# Mutating a minibinder against a Halieaceae 8-oxo-dGTP diphosphatase

The target was 8-oxo-dGTP diphosphatase from Halieaceae.

Target sequence: MPNTEPKVSLKVAVGVVVRGTQVCLSRRRAEQHLAGLWEFPGGKIESGETSQEALHRELFEELGILVNASEPLQTVGHDYASRRVELQCWFVTDFSGEPVGKEGQEVTWVAIDECGEYPMPPPNRVILDSLRRRLASGQVK

Starting binder sequence: SLEEEIKEFFAALEGLPPEEREQYEKLFKIYANLYKSSKDEKKSEKQRKKLLKFLRIFFEFIR

Structure prediction before any mutation:
């Protein structure tokens, strides 16, 4: 077996922002690549910051919210034609402010049970499964 | 200017509850560190623009 893992070309912090039974999704703008698909908000982890710092910065940039606490949820790898992407996903329920598309993107709350009706890139569906498993462990009858 | 906007940012922080001040200071430090650590002119300009955007969003939020 190889002694090393494949080199990751891009690391991305992804925020799974939850309020009750709803999760916050954003839609890629018409002038962007992959326009019209819905995704969990996030962005590239820059040199000089941690994954959690990138998460807090990106959620402020994109949604205008202050994240008060975040917890690791899952890391999801996905191969694209030109590079491998590692999505470092964070569970966020403790934040200040109301999410609003600060970059002109559409932002909405979606019932977690209804997210399957939204067109999303494949790695985001893996994230959704992880969220569902996390919440099922904490659900009350 | 950026220097003037940073001065206004810290002045505005004094009017916020301590918990909010702390969170905005943490964000500012993240943006400032990214800007200061940039060695390439293109990366430095990109991070400068992000810092300016952070400040703009902050002022929109408190106004």
């Amino acid at each position: 077996m190889p002694n090393t893992e494949p080199k990751v070309s891009l690391k991305v912090a992804v925020g799974v922002v939850v309020r009750g039974t709803q999760v916050c999704l954003s839609r890629r703008r018409a002038e962007q690549h992959l326009a019209g698909l819905w995704e969990f908000p996030g962005g590239k982890i820059e040199s000089g910051e941690t994954s959690q710092e990138a998460l807090h910065r990106e959620l402020f940039e994109e949604l205008g919210i202050l994240v008060n606490a975040s917890e690791p949820l899952q890391t999801v790898g996905h191969d694209y034609a030109s590079r491998r992407v590692e999505l470092q996903c964070w569970f966020v329920t403790d934040f200040s402010g109301e999410p609003v598309g600060k970059e002109g993107q559409e932002v909405t709350w979606v019932a977690i049970d209804e997210c399957g009706e939204y067109p999303m890139p494949p790695p985001n569906r893996v994230i959704l499964d992880s969220l569902r498993r996390r919440l099922a462990s904490g659900q009350v009858k | 200017s950026l220097e003037e906007e940073i001065k206004e940012f810290f002045a505005a922080l004094e009017g916020l509850p301590p918990e909010e001040r702390e969170q905005y200071e943490k964000l500012f430090k993240i943006y400032a560190n990214l800007y200061k650590s940039s060695k390439d002119e293109k990366k430095s300009e990109k991070q400068r623009k992000k810092l300016l955007k952070f400040l703009r969003i902050f002022f929109e939020f408190i106004r």

All structures and binding effects here were computed rather than measured, so each is a prediction.

## Variant 1: F54S

F54S, in the binder's third helix, decreased predicted affinity. Phe54 had rested against target Phe60, whereas serine only grazed target Glu61, and the salt bridge from binder Lys50 to that glutamate disappeared. Serine was probably too small and polar to replace the ring. The starting sequence remained the working design.

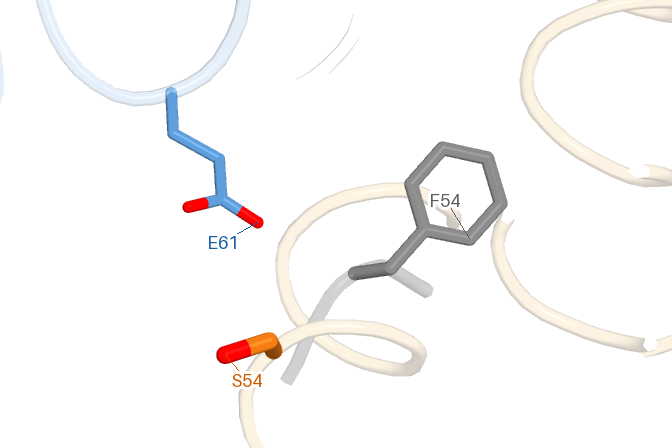
F54S near target Glu61, with the old binder overlaid on the new pose, the old side chain gray, the new one orange and the target residue blue. Here and below, any dashes link polar atoms that lie close in one sampled model; the description keeps to bonds found in a majority of the models.

## Variant 2: E20R

With E20R in the second helix, predicted affinity increased. Glu20 had made no steady contact, but arginine lay against target Leu66, and binder Gln23 gained a hydrogen bond to target Asn68. Arginine's longer hydrocarbon stem may have helped cover the leucine. This variant became the working design.

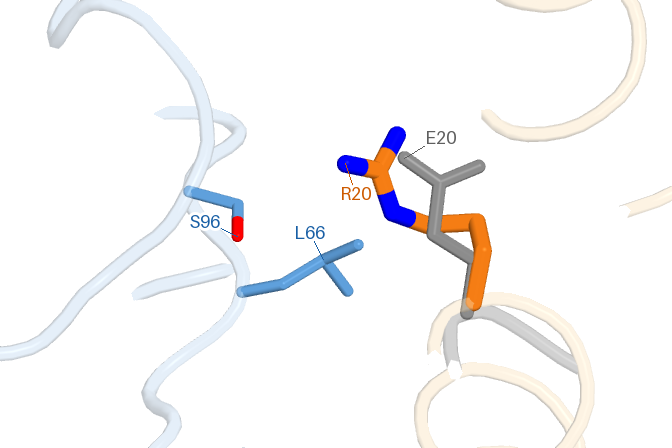
E20R with target Leu66 and Ser96.

## Variant 3: K26T, Y31N and F54W

Combining K26T, Y31N and F54W sharply decreased predicted affinity, and the variant was dropped. Lys26 had only brushed target His56, but Tyr31 had leaned on target Arg57 and hydrogen-bonded to Glu61, and Phe54 had met target Phe60. The mutant could not be placed reliably. Shortening residue 31 or enlarging residue 54 may have spoiled the fit, though neither change was isolated.

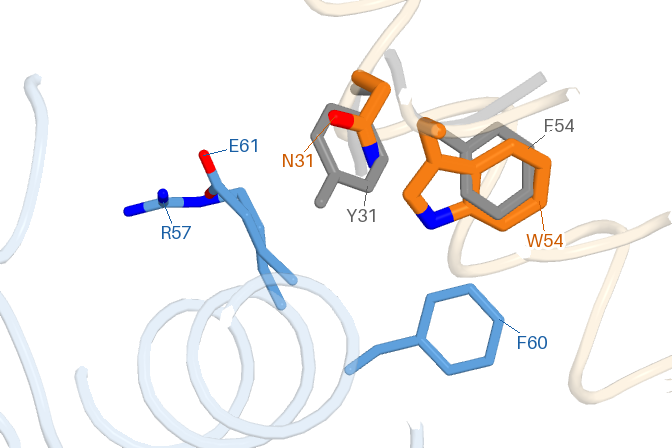
Y31N and F54W with target Arg57, Phe60 and Glu61.

## Variant 4: E60A

E60A left predicted affinity about the same and was not kept. Glu60, in the third helix, had lightly touched target Lys102, while alanine found no steady partner. The salt bridge from binder Lys53 to target Glu103 also vanished, suggesting that these charge pairs contributed little.

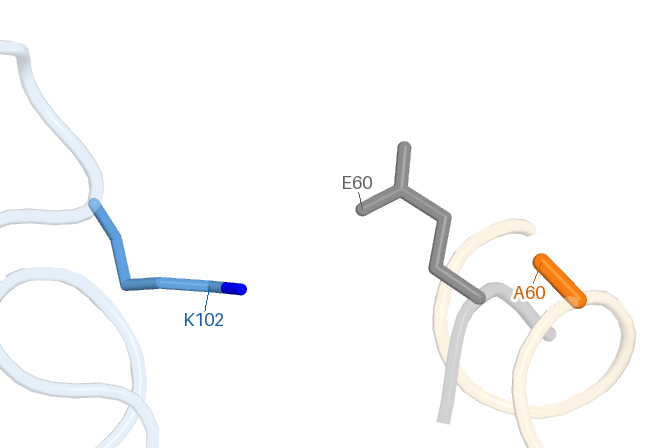
E60A with target Lys102.

## Variant 5: I30Y

The I30Y variant was expected to be a much weaker binder and was discarded. From the second helix, Ile30 had nestled against target Glu53 and Arg57; tyrosine retained only Arg57. Binder Leu27 also lost target His56, and binder Tyr31 lost Arg57. The bulky ring may have displaced its neighbors where a compact side chain had fitted.

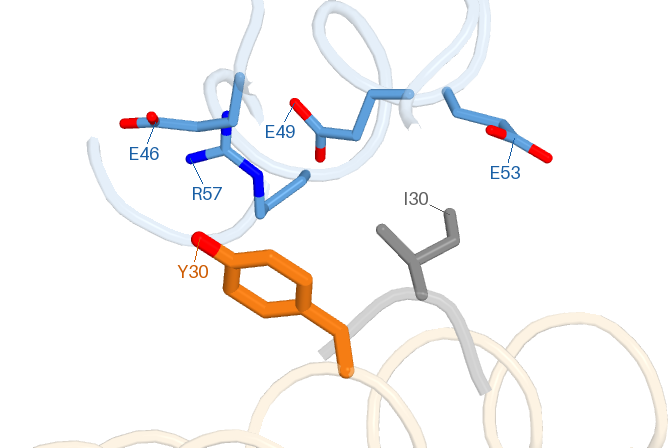
I30Y with target Glu46, Glu49, Glu53 and Arg57.

## Variant 6: L27Q, I30Q and Q47E

Predicted affinity decreased steeply with L27Q, I30Q and Q47E, so none was kept. Leu27 had covered target His56, Phe60 and Leu66, Ile30 had met target Glu53 and Arg57, and Gln47 had skimmed target Glu46. No trustworthy bound arrangement emerged for the mutant. Making the second helix's nonpolar face polar was a plausible cause, although the new negative charge near Glu46 could have contributed.

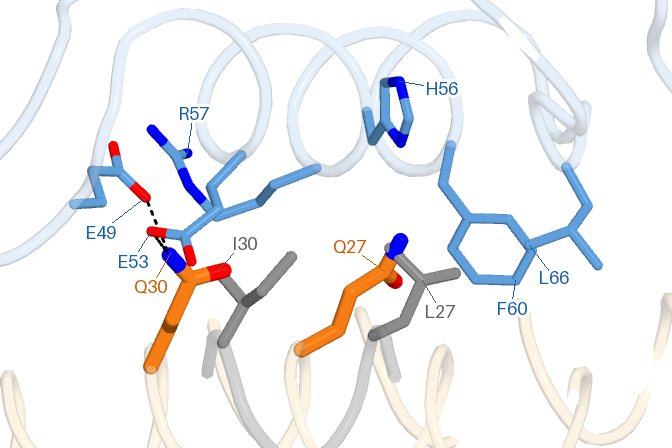
L27Q and I30Q with target Glu53, His56, Arg57, Phe60 and Leu66.

## Variant 7: I30H

I30H caused a large decrease in predicted affinity and was rejected. Histidine reached target Glu46 and hydrogen-bonded to Glu49 and Arg57, but gave up isoleucine's contact with Glu53. As with tyrosine, binder Leu27 lost target His56. The new hydrogen bonds apparently could not compensate for replacing a branched aliphatic side chain with a flat, more polar ring.

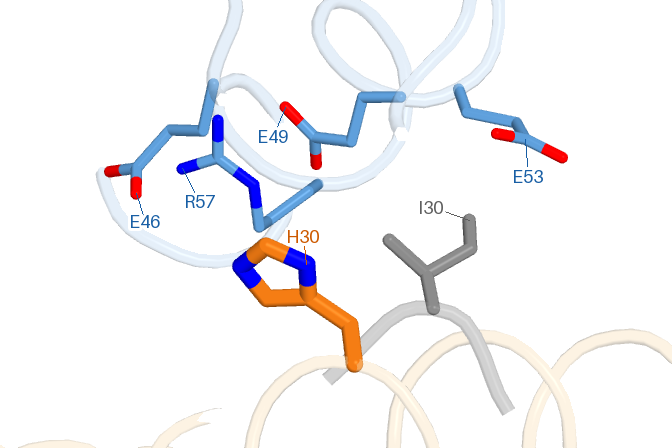
I30H with target Glu46, Glu49, Glu53 and Arg57.

## Variant 8: L34H

L34H was expected to give a weaker binder and was set aside. Leu34, late in the second helix, had lain across target Glu46, Glu49 and Arg57. Histidine kept only Glu49, adding a hydrogen bond to it, while binder Phe61 lost contact with target Phe60, Gly64 and Lys102. Broad nonpolar contact seemed more useful here than a local polar bond.

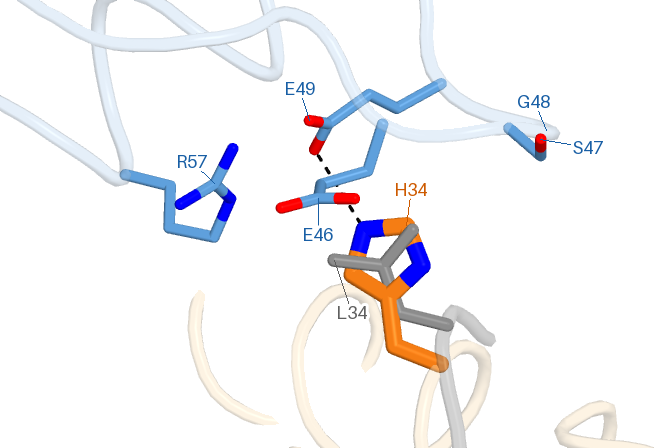
L34H with target Glu46, Ser47, Gly48, Glu49 and Arg57.

## Variant 9: F58M

Predicted affinity decreased with F58M, and the working design kept Phe58. This third-helix ring had only grazed target Phe60, and methionine made no steady contact. Binder Tyr24 and Leu27 lost some packing, but had done so harmlessly in E60A. Binder Lys46 also lost a salt bridge to target Glu46. The contacts did not clearly explain the result.

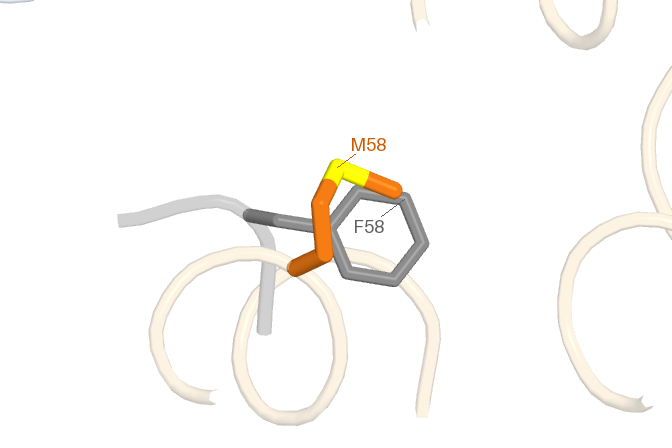
F58M, with no target residue close enough to be drawn.

## Variant 10: L34Q

L34Q greatly decreased predicted affinity and was not retained. Glutamine traded leucine's packing against target Glu46, Glu49 and Arg57 for a hydrogen bond to the Ser47 backbone. Together with L34H, this suggested that the site favored a nonpolar partner, perhaps because even charged side chains offer hydrocarbon stems to rest on.

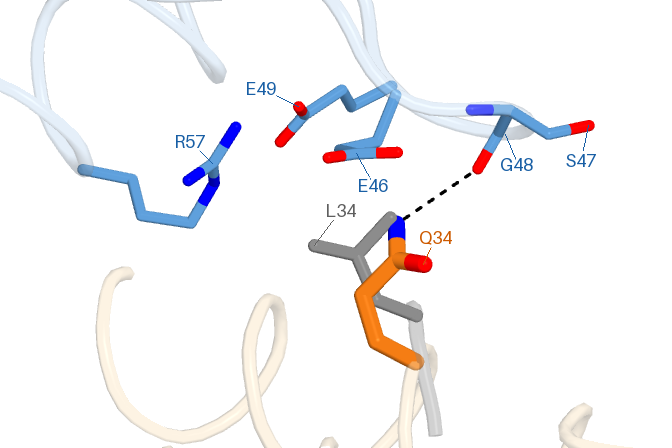
L34Q with target Glu46, Ser47, Gly48, Glu49 and Arg57.

## Variant 11: Q47H

Q47H made little difference to predicted affinity and was not adopted. In the third helix, histidine settled against target Glu46, which glutamine had scarcely reached. Binder Leu34 lost its own contact with Glu46, so the gain and loss may have canceled.

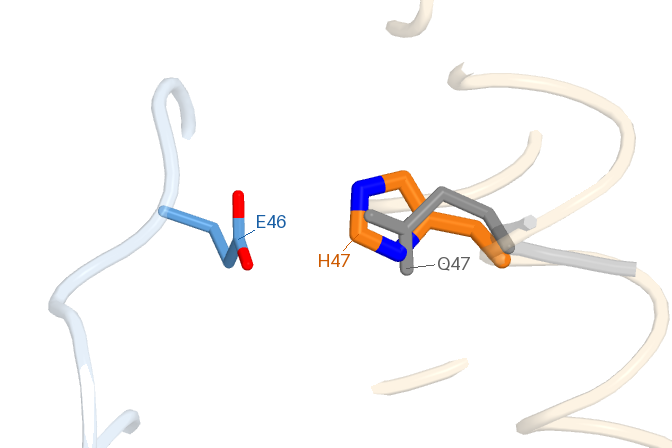
Q47H with target Glu46.

## Variant 12: R20Y

The R20Y variant was expected to bind about as well as the working design, which kept Arg20. Tyrosine lay against target Leu66 as arginine had. Positive charge therefore seemed unnecessary, and the earlier gain more likely came from covering Leu66 or removing the glutamate.

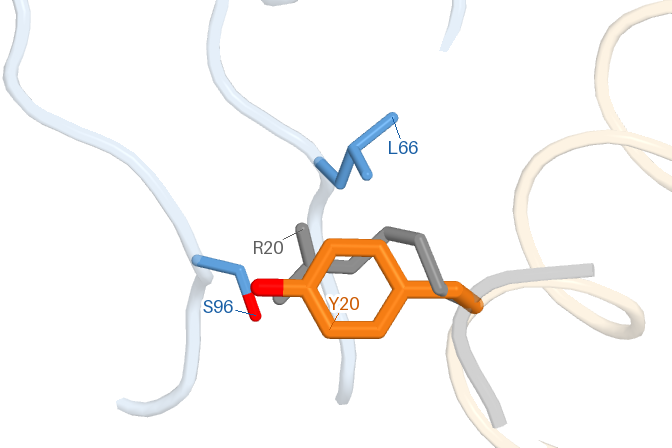
R20Y with target Leu66 and Ser96.

## Variant 13: K43R

Predicted affinity was essentially unchanged by K43R, so Lys43 stayed. This third-helix lysine had no steady partner, and arginine only brushed target Ser47, probably too lightly to matter.

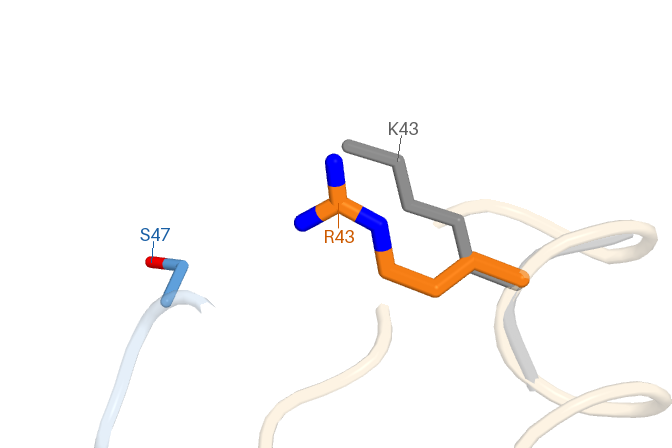
K43R with target Ser47.

## Variant 14: K26Y, N33R and K53F

Together, K26Y, N33R and K53F increased predicted affinity, and all entered the working design. Tyr26 rested against target His56, which lysine had hardly touched. Arg33 preserved asparagine's hydrogen bond to the target Gly48 backbone and added a salt bridge to target Glu53. Binder Phe53 replaced lysine's salt bridge to target Glu103 with packing across Glu61, Lys102 and Glu103. Both wider aromatic coverage and the new charge pair could have helped, but their contributions could not be separated.

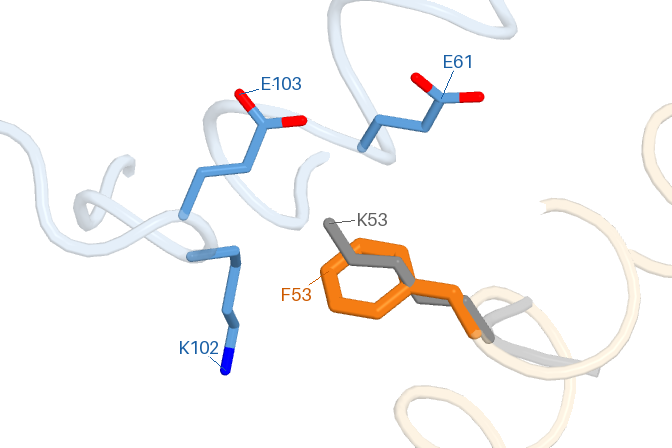
K53F with target Glu61, Lys102 and Glu103.

## Variant 15: Y24F

The Y24F variant was expected to be a stronger binder and became the working design. Like tyrosine, phenylalanine contacted target Phe60 and Leu66 from the second helix. Binder Arg20 gained a hydrogen bond to target Ser96, while binder Tyr26 and Ile30 reached target Glu53 and Glu49, respectively. Removing the hydroxyl may have suited this hydrophobic patch and let the helix settle more closely.

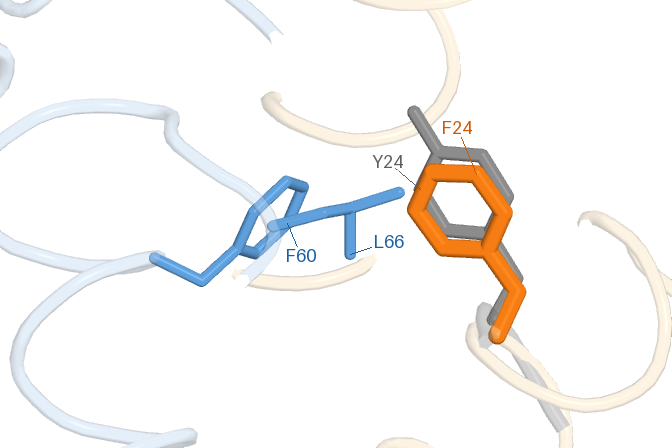
Y24F with target Phe60 and Leu66.

## Variant 16: E25M

With E25M, predicted affinity held about level, and the mutation was left out. Neither side chain made steady contact with the target, so this second-helix position probably lay outside the binding face.

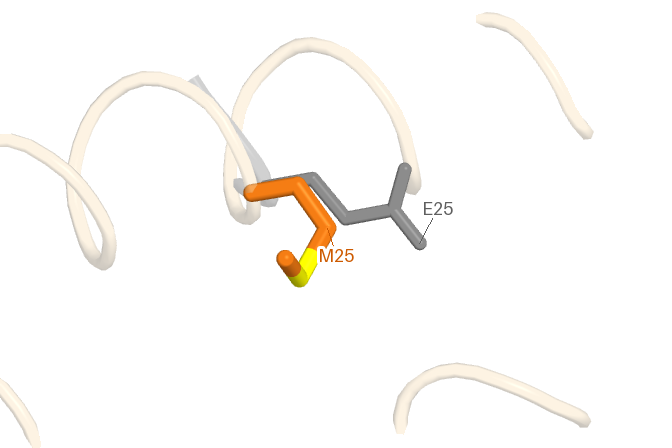
E25M, with no target residue near enough to be shown.

## Variant 17: K43R

Repeated on the updated working design, K43R again had no appreciable effect on predicted affinity and was not kept. As before, arginine skimmed target Ser47 where lysine had made no steady contact.

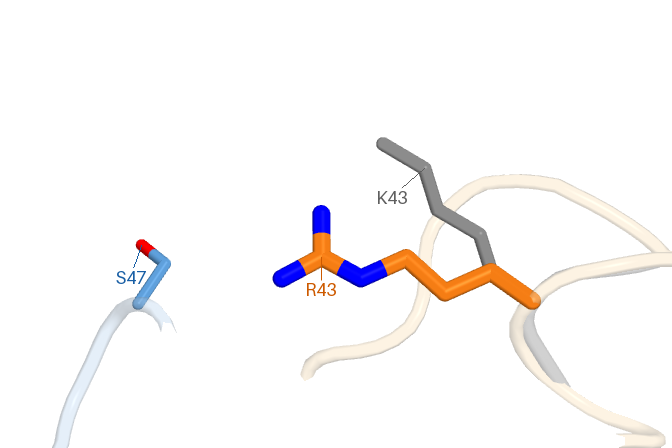
K43R beside target Ser47.

## Variant 18: L27N

L27N was expected to produce a far weaker binder and was rejected. Leu27 had sat against target His56 and Phe60, and the mutant could not be confidently positioned on the target. Asparagine, shorter and polar, was probably a poor match for those rings. The result also suggested that L27Q had contributed to the earlier loss in variant 6.

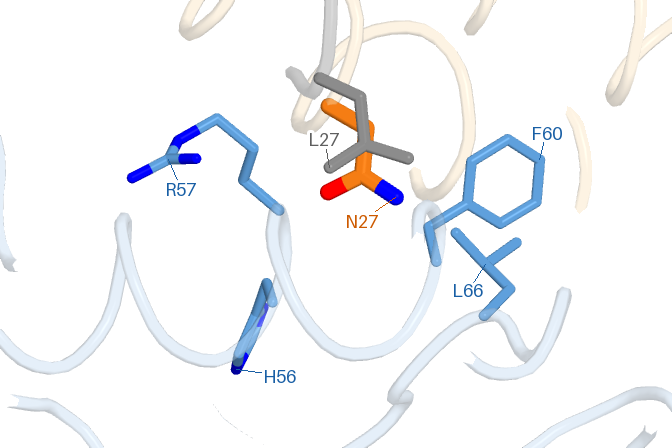
L27N with target His56, Arg57, Phe60 and Leu66.

## The final design: E20R, Y24F, K26Y, N33R and K53F

The best design was variant 15, carrying E20R, Y24F, K26Y, N33R and K53F. It was expected to be a much stronger binder than the starting sequence, and its interface was modeled with confidence.

Final binder sequence: SLEEEIKEFFAALEGLPPERREQFEYLFKIYARLYKSSKDEKKSEKQRKKLLFFLRIFFEFIR

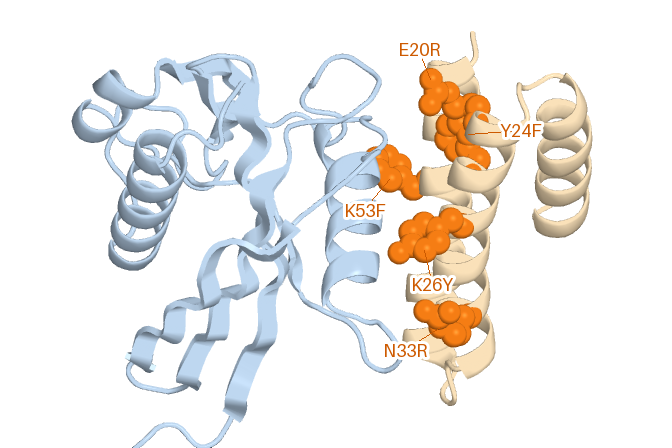
The final complex, with the target pale blue, the binder pale orange and the side chains that differ from the start as orange spheres.

## What the predictions favored

The predictions favored hydrophobic cover over target His56, Phe60 and Leu66. In the final model, binder Phe24, Leu27, Phe54, Ile57 and Phe61 surrounded target Phe60. Phenylalanine was preferred to tyrosine at binder position 24, and smaller polar residues at 27 or 54 decreased predicted affinity. Phe58 was also preferred to methionine, despite little direct contact.

Even against the target's charged Glu46, Glu49, Glu53 and Arg57, the predictions favored the aliphatic binder residues Ile30 and Leu34. Beside them, binder Tyr31 supplied a hydrogen bond to target Glu61, though it was never mutated alone.

Around this center, arginine or tyrosine served at binder position 20, against target Leu66. Binder Tyr26, Arg33 and Phe53 were favored as a set, while the mutations tried singly at binder positions 25, 43, 47 and 60 changed little. The main changes to avoid, by these predictions, were rings at position 30 and polar side chains at 27, 34 or 54. At positions 30 and 34, new hydrogen bonds did not make up for the loss of a well-fitting nonpolar side chain.